Target, an HK97 gp10 family phage protein from Bacillota (possibly one domain of it): MAKNLKELNEILKNYIGTALILTQWDIREILEKKVEEYYDEYQPVLYERTWKLRNSLQCSDIKFEKKGVFCTVGWDNYYITMQYKGGATGEQVLYWFNDKSHGGRVQGEHKFWDEAIEEINEIYGGIPNLFKKNCKKAGIPIK

Starting binder, a 113-residue nanobody: EVQLVESGGGVVQPGGSLRLSCVASRINIRLMVMAWYRQTPGNQRDWLATIVFDGTARYADSVKGRFTVSRDNAKNTVYLQMNSLRPEDTALYYCRDLIFNYWGQGTLVTVSS

Predicted starting complex, target first:
Amino acid sequence: MAKNLKELNEILKNYIGTALILTQWDIREILEKKVEEYYDEYQPVLYERTWKLRNSLQCSDIKFEKKGVFCTVGWDNYYITMQYKGGATGEQVLYWFNDKSHGGRVQGEHKFWDEAIEEINEIYGGIPNLFKKNCKKAGIPIK
Amino acid sequence: EVQLVESGGGVVQPGGSLRLSCVASRINIRLMVMAWYRQTPGNQRDWLATIVFDGTARYADSVKGRFTVSRDNAKNTVYLQMNSLRPEDTALYYCRDLIFNYWGQGTLVTVSS
Repeated sequence: MAKNLKELNEILKNYIGTALILTQWDIREILEKKVEEYYDEYQPVLYERTWKLRNSLQCSDIKFEKKGVFCTVGWDNYYITMQYKGGATGEQVLYWFNDKSHGGRVQGEHKFWDEAIEEINEIYGGIPNLFKKNCKKAGIPIK
Repeated sequence: EVQLVESGGGVVQPGGSLRLSCVASRINIRLMVMAWYRQTPGNQRDWLATIVFDGTARYADSVKGRFTVSRDNAKNTVYLQMNSLRPEDTALYYCRDLIFNYWGQGTLVTVSS
């Protein structure tokens, strides 16, 4: 196990960072699937826009800040922000936000965005539960 | 201080193979998410592949099926096996730690006749 506070802190950062990266990838995969379903449905009219949209989907770097550990997944102007603050509430230690207040919205994508969130809710019980699943997959014991 | 050092780059003909290595020091890759990127002149670094602690990997579409990322925790090393190389794979290749955002210095791969 960890031999001092510095080593323990680095282990915890690796655990949380890994769980967030896995969660970003799971969300990205669902978003990509929904964009491709949209492309299949509206192919003749929206092919180029759908392709450009899929290719601009990003997962941010993991940021370790004083207020918590942050990352995003989505597009420049329409994304989910995830924030881990440590288990202050005792149940779900991940907070998340739909960030829609930035300029521009993704044209024609509101349907697949809502469907992606709904699928996460149906399969995992929401983003915090998906993160919890990925914490178990990361496998670092926390005492 | 943490260092990531890439090696194994070189000149190879189209269709050839190379294996890149990324040796880490002062950081234990066993706990980390490691990735490979490449950069051509005048362009940003492009993500290629990521490998997590249990060996699970993800790949960019441009290299899927041709490149394989792997890790050897005992040697604190991550590898990129590159097969079926094409001239457009010519680039400076970097390894990166995605948790703490350390970068290596890069190793040059040139694919040319």

The site was mainly helical, spanning target residues E10 to E29 along with R54, K137 and A138, plus the target's loop residue D61 and strand residue F64. All structures and binding effects described here came from computation rather than measurement. Numbering is sequential along each chain, not by an antibody scheme, and residues belong to the binder unless assigned to the target.

Variant 1 applied V33F/D54E to the starting design. V33 in CDR1 lay against target T18 and I21, while D54 in CDR2 had no lasting partner. Predicted binding was much weaker, and the complex could not be modelled reliably. An aromatic ring may have been too large for the valine's space, although D54E could have contributed.

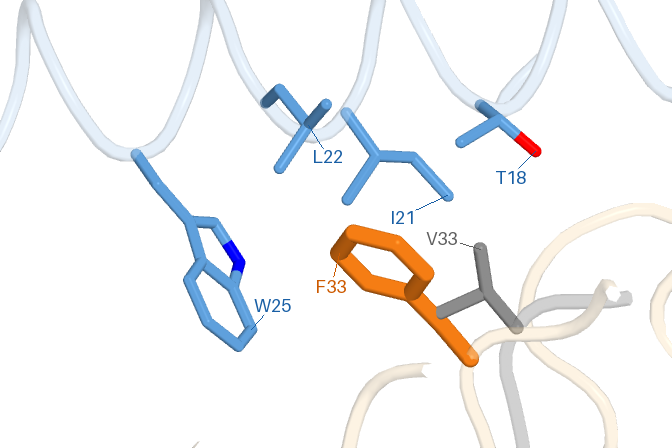
V33F beside target T18, I21, L22 and W25, with the old side chain in gray, the new one in orange and target residues in blue. These views use one predicted model apiece and draw its polar contacts as dashes; the discussion ignores those that don't recur across predictions.

Variant 2 carried L31N/I99L. L31 in CDR1 contacted target I11 and N14, and I99 in CDR3 met target N14, G17 and F64. Predicted affinity fell sharply, with no dependable binding geometry. Asparagine gave up a hydrophobic side chain and leucine shifted the branch point at 99, and either might have spoiled the fit.

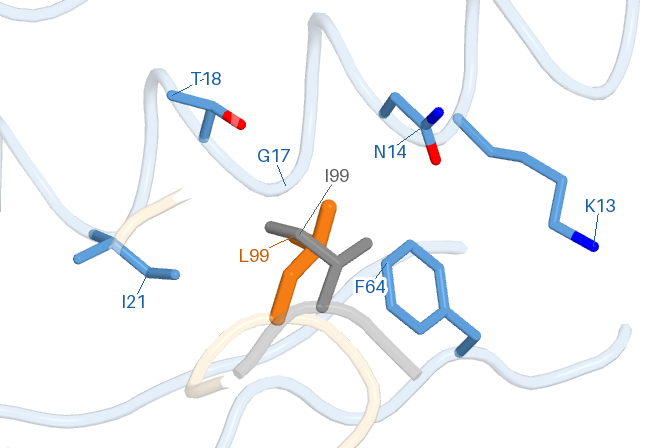
I99L near target K13, N14, G17 and F64.

Variant 3, R58G/I99L, combined the same CDR3 mutation with removal of the CDR2 arginine that rested on target W25. The modelled interaction became far weaker, and the binder's placement was uncertain. The shared I99L was a suspect, but glycine also left nothing to cover the tryptophan ring.

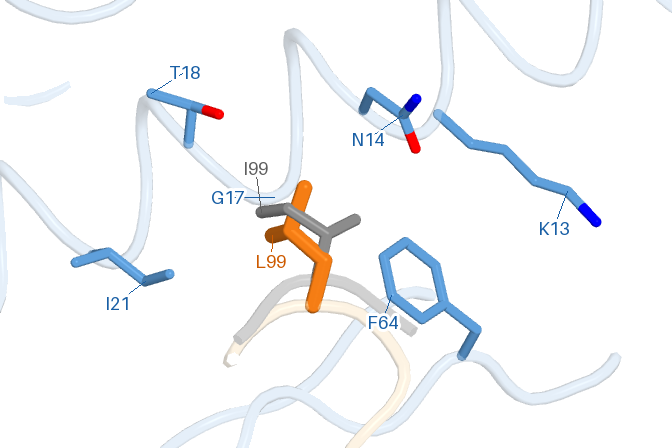
I99L with target N14, G17, T18 and F64.

Variant 4 introduced T50N/D54S in CDR2, where T50 only grazed target W25 and D54 had no regular contact. Predicted binding was weaker. N50 still skimmed the tryptophan and S54 brushed target K137, so the contacts offered little explanation.

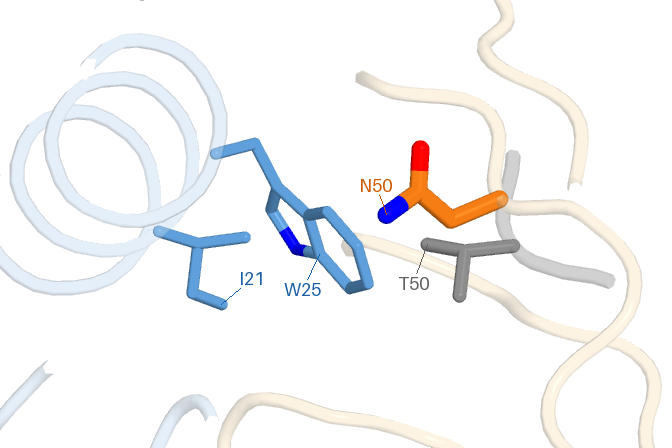
T50N next to target I21 and W25.

In variant 5, F53V/R58V replaced the CDR2 phenylalanine lying against target T18, K137 and A138 and the arginine over target W25. Predicted affinity was much lower, and no trustworthy complex emerged. Valine may have been too short to reach the partners at either position.

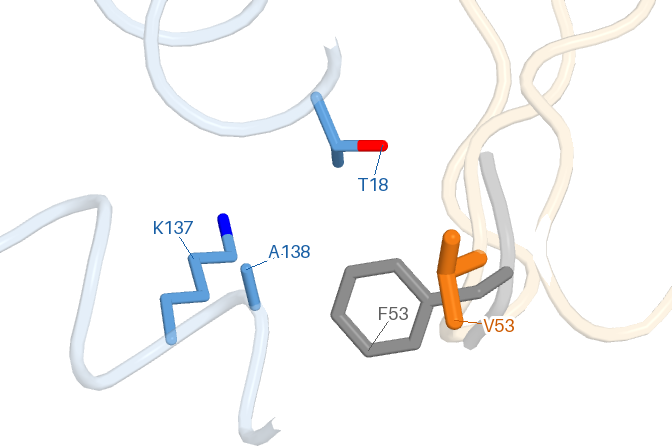
F53V, laid onto the earlier design's pose, with target T18, K137 and A138.

Variant 6 made M32A/V33S in CDR1. M32 had only marginal contact with target N14, and V33 sat against target T18 and I21. The modelled interaction got stronger, making this the running best. A32 remained marginal, while S33 traded the valine's packing for a hydrogen bond to target T18. V52 also reached that threonine, and F53 left target K137. Smaller side chains may have let the loop settle better, but neither mutation was tested alone.

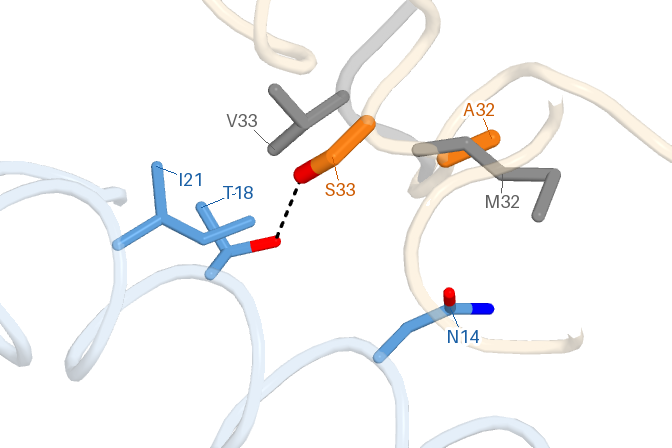
M32A and V33S facing target N14, T18 and I21.

Variant 7 added A57R/F100Y to this design. A57 in CDR2 lay at the edge of target W25, and F100 in CDR3 covered target E10, K13 and N14. Predicted binding weakened greatly. R57 found no consistent partner. Y100 hydrogen-bonded to the backbone of target E10 and kept target K13, but no longer packed against target N14. L31 also lost that asparagine and I99 lost target K13, while F53 gained target Y15. The new hydrogen bond may have come at the expense of packing along the helix.

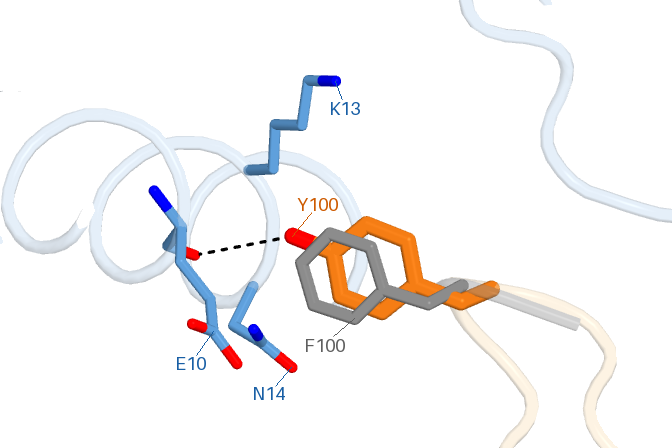
F100Y alongside target E10, K13 and N14.

Variant 8 was A32L/R96K. A32 scarcely reached target N14, and R96 in CDR3 formed a salt bridge with target D61. The result was a far lower predicted affinity. K96 kept the bridge, L32 stayed peripheral and N101 gained contact with target D61, but I99 lost target K13 and F100 lost target E10. Either the shorter lysine or the bulk at 32 may have shifted CDR3.

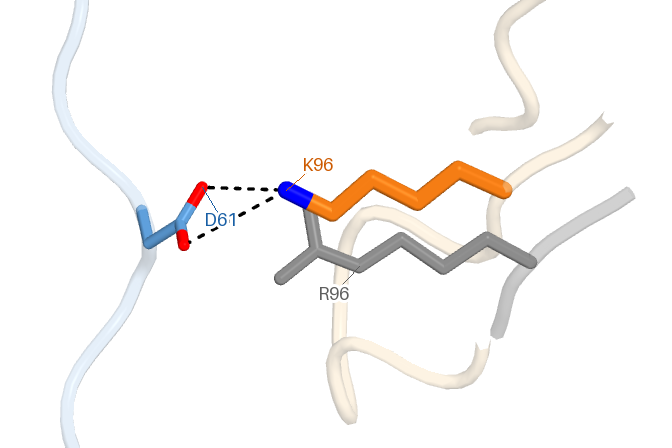
R96K opposite target D61.

Variant 9, A32V/I99F, enlarged both the alanine near target N14 and the isoleucine now seated among target K13, N14, G17 and F64. The modelled interaction was much weaker, with no well-defined arrangement of the chains. The hollow over the glycine may have suited isoleucine's shape but not a ring, though A32V could share the blame.

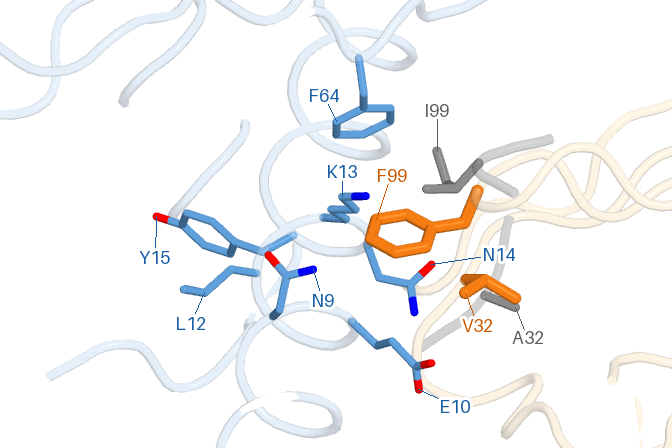
I99F and A32V, laid onto the earlier design's pose, near target K13, N14 and F64.

Variant 10 used A57F/R96H, changing the alanine bordering target W25 and the arginine paired with target D61. Predicted affinity dropped steeply. Neither new ring held a contact, and I99 exchanged target K13 for target I21. Histidine is shorter than arginine and mostly uncharged, which probably explained the missing salt bridge.

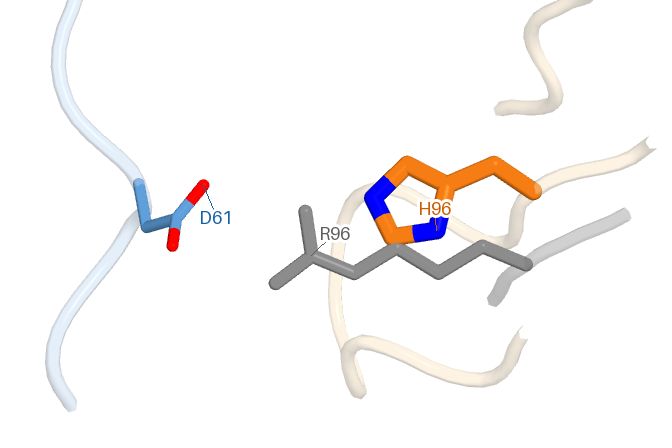
R96H and target D61.

Variant 11 combined L31I/I99N, altering the leucine on target I11 and N14 and the isoleucine on target K13, N14, G17 and F64. Predicted binding was far weaker, and the docking was unreliable. A polar amide was plausibly a poor substitute beside the target's glycine and phenylalanine.

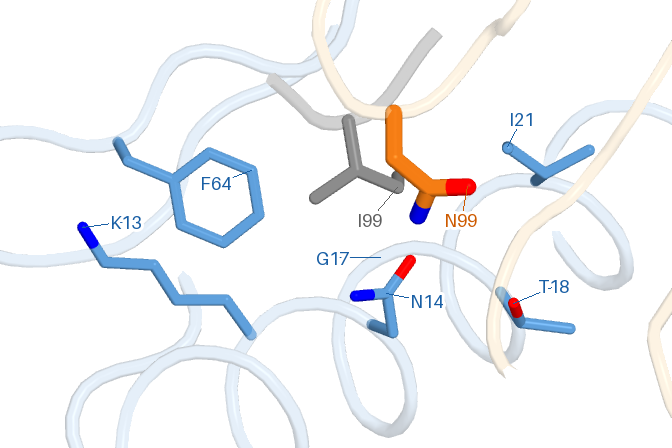
I99N among target K13, N14, G17 and F64.

Variant 12 was L31I/F53H. L31 contacted target I11 and N14, and F53 lay against target T18, A138 and G139. Predicted affinity was essentially unchanged, and variant 6 remained the running best. I31 kept the leucine's partners and added target Y15. H53 retained target T18 and A138 and hydrogen-bonded to the latter's backbone. The apparent tolerance of L31I pointed to I99N as the main problem in variant 11.

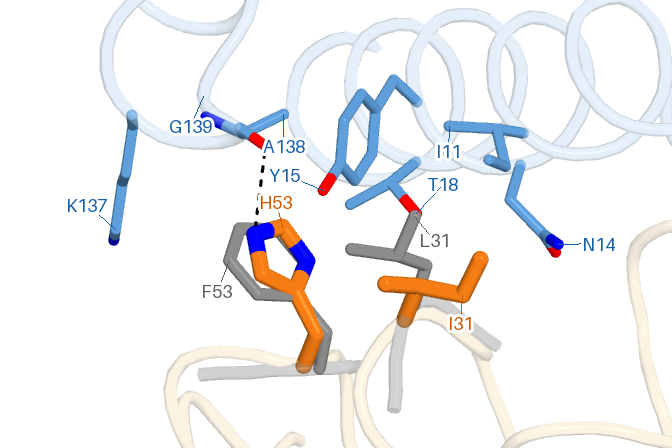
L31I and F53H with target I11, N14, Y15, T18 and A138.

In variant 13, V52H/F100D changed the CDR2 valine touching target T18 and the phenylalanine spanning target E10, K13 and N14. The modelled interaction weakened severely, and no credible pose was found. Aspartate removed a broad nonpolar surface and might have been repelled by target E10, while histidine may have crowded position 52.

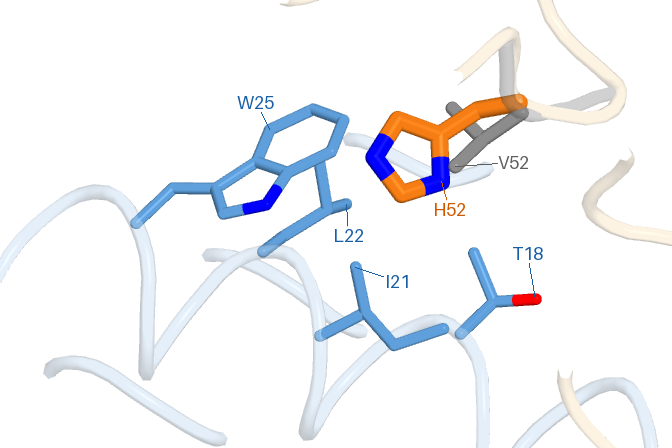
V52H, laid onto the earlier design's pose, beside target T18, I21, L22 and W25.

Variant 14 carried S33V/F53N. S33 was hydrogen-bonded to target T18, and F53 rested on target T18, A138 and G139. Predicted affinity was higher, and this became the running best. The restored V33 again met target T18 and I21, and N53 hydrogen-bonded to the backbone of target A138. V52 regained target L22, while D54 formed a salt bridge and T56 a hydrogen bond with target K137. A compact polar residue at 53 may have let CDR2 approach the lysine, although the two mutations were not separated.

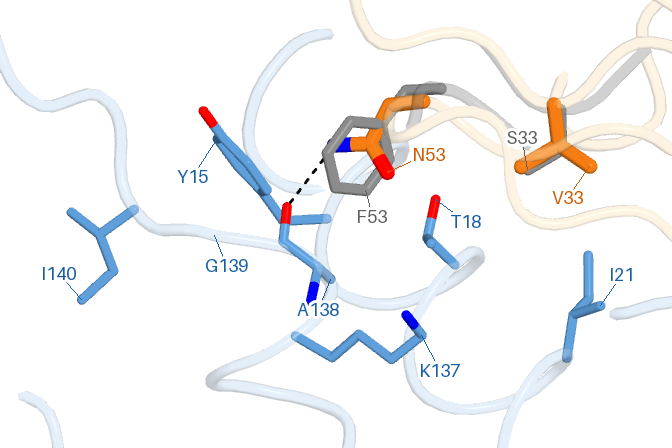
S33V and F53N with target T18, I21, K137 and A138.

Variant 15 applied V33L/D54A to that design, replacing the valine on target T18 and I21 and the aspartate paired with target K137. Predicted binding became weaker. L33 kept the valine's partners, but A54 made no lasting contact. Target W25 lost T50 and V52 and gained framework W47 and CDR3 L98, while V52 left target T18 and R58 formed a salt bridge with target D26. The lost charge pair at 54 was a likely cost, and the larger leucine may have displaced its neighbours.

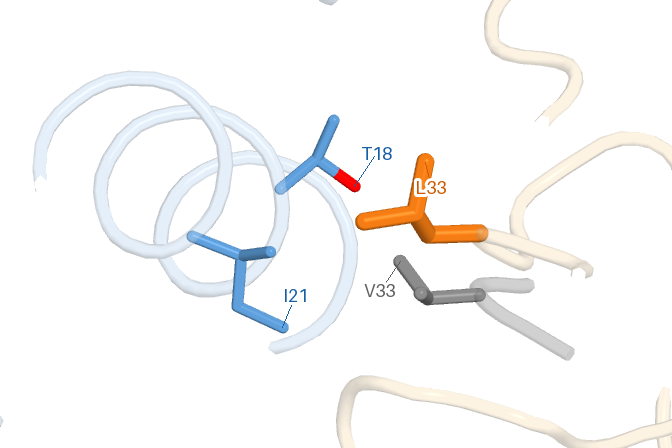
V33L against target T18 and I21.

Variant 16 introduced L31H/A32Q. L31 now touched target I11, N14 and Y15, and A32 just reached target N14. The modelled interaction was far weaker. H31 kept only target N14, to which Q32 formed a hydrogen bond. R58 paired with target D26, but V52 lost target L22, and D54 and T56 lost their bonds to target K137. The added polar contacts apparently did not make up for the lost hydrophobic packing and CDR2 bonds.

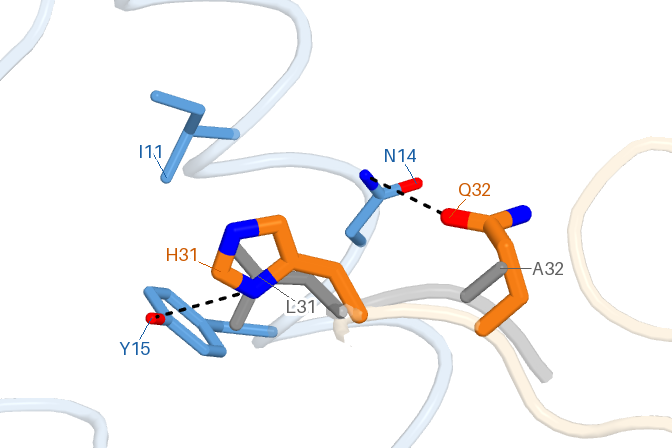
L31H and A32Q near target I11, N14 and Y15.

The best design overall was variant 14: EVQLVESGGGVVQPGGSLRLSCVASRINIRLAVMAWYRQTPGNQRDWLATIVNDGTARYADSVKGRFTVSRDNAKNTVYLQMNSLRPEDTALYYCRDLIFNYWGQGTLVTVSS

It differed from the start only by M32A/F53N, since position 33 had returned to valine. Its predicted binding was much stronger than the starting design's, and its interface was modelled with confidence.

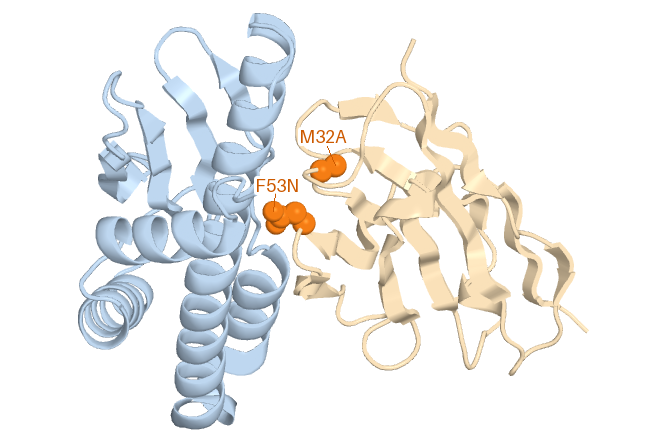
The final complex, with the target in pale blue, the binder in pale orange and the side chains that differ from the start as orange spheres.

For this target, the predictions favored nonpolar packing along the helical surface, flanked by charge pairs, though paired mutations left each preference an inference. The packing came from leucine or isoleucine at 31 against target I11, N14 and Y15, isoleucine at 99 over target G17 and F64, and phenylalanine at 100 along target E10, K13 and N14. Small residues suited the centre: alanine at 32, valine or serine at 33 against target T18, and T50 and V52 beside target W25, with L98 on target I21.

At the edges, the predictions favored asparagine at 53 for the backbone of target A138, D54 and T56 for target K137, arginine at 58 for target W25 and E29, and arginine at 96 for target D61. They disfavored variants with bulk at 32, 33, 52 or 57, polar residues at 31 or 100, shortened side chains at 58 or 96, and every replacement tried at 99. A new hydrogen bond did not raise predicted affinity when the packing around it was lost.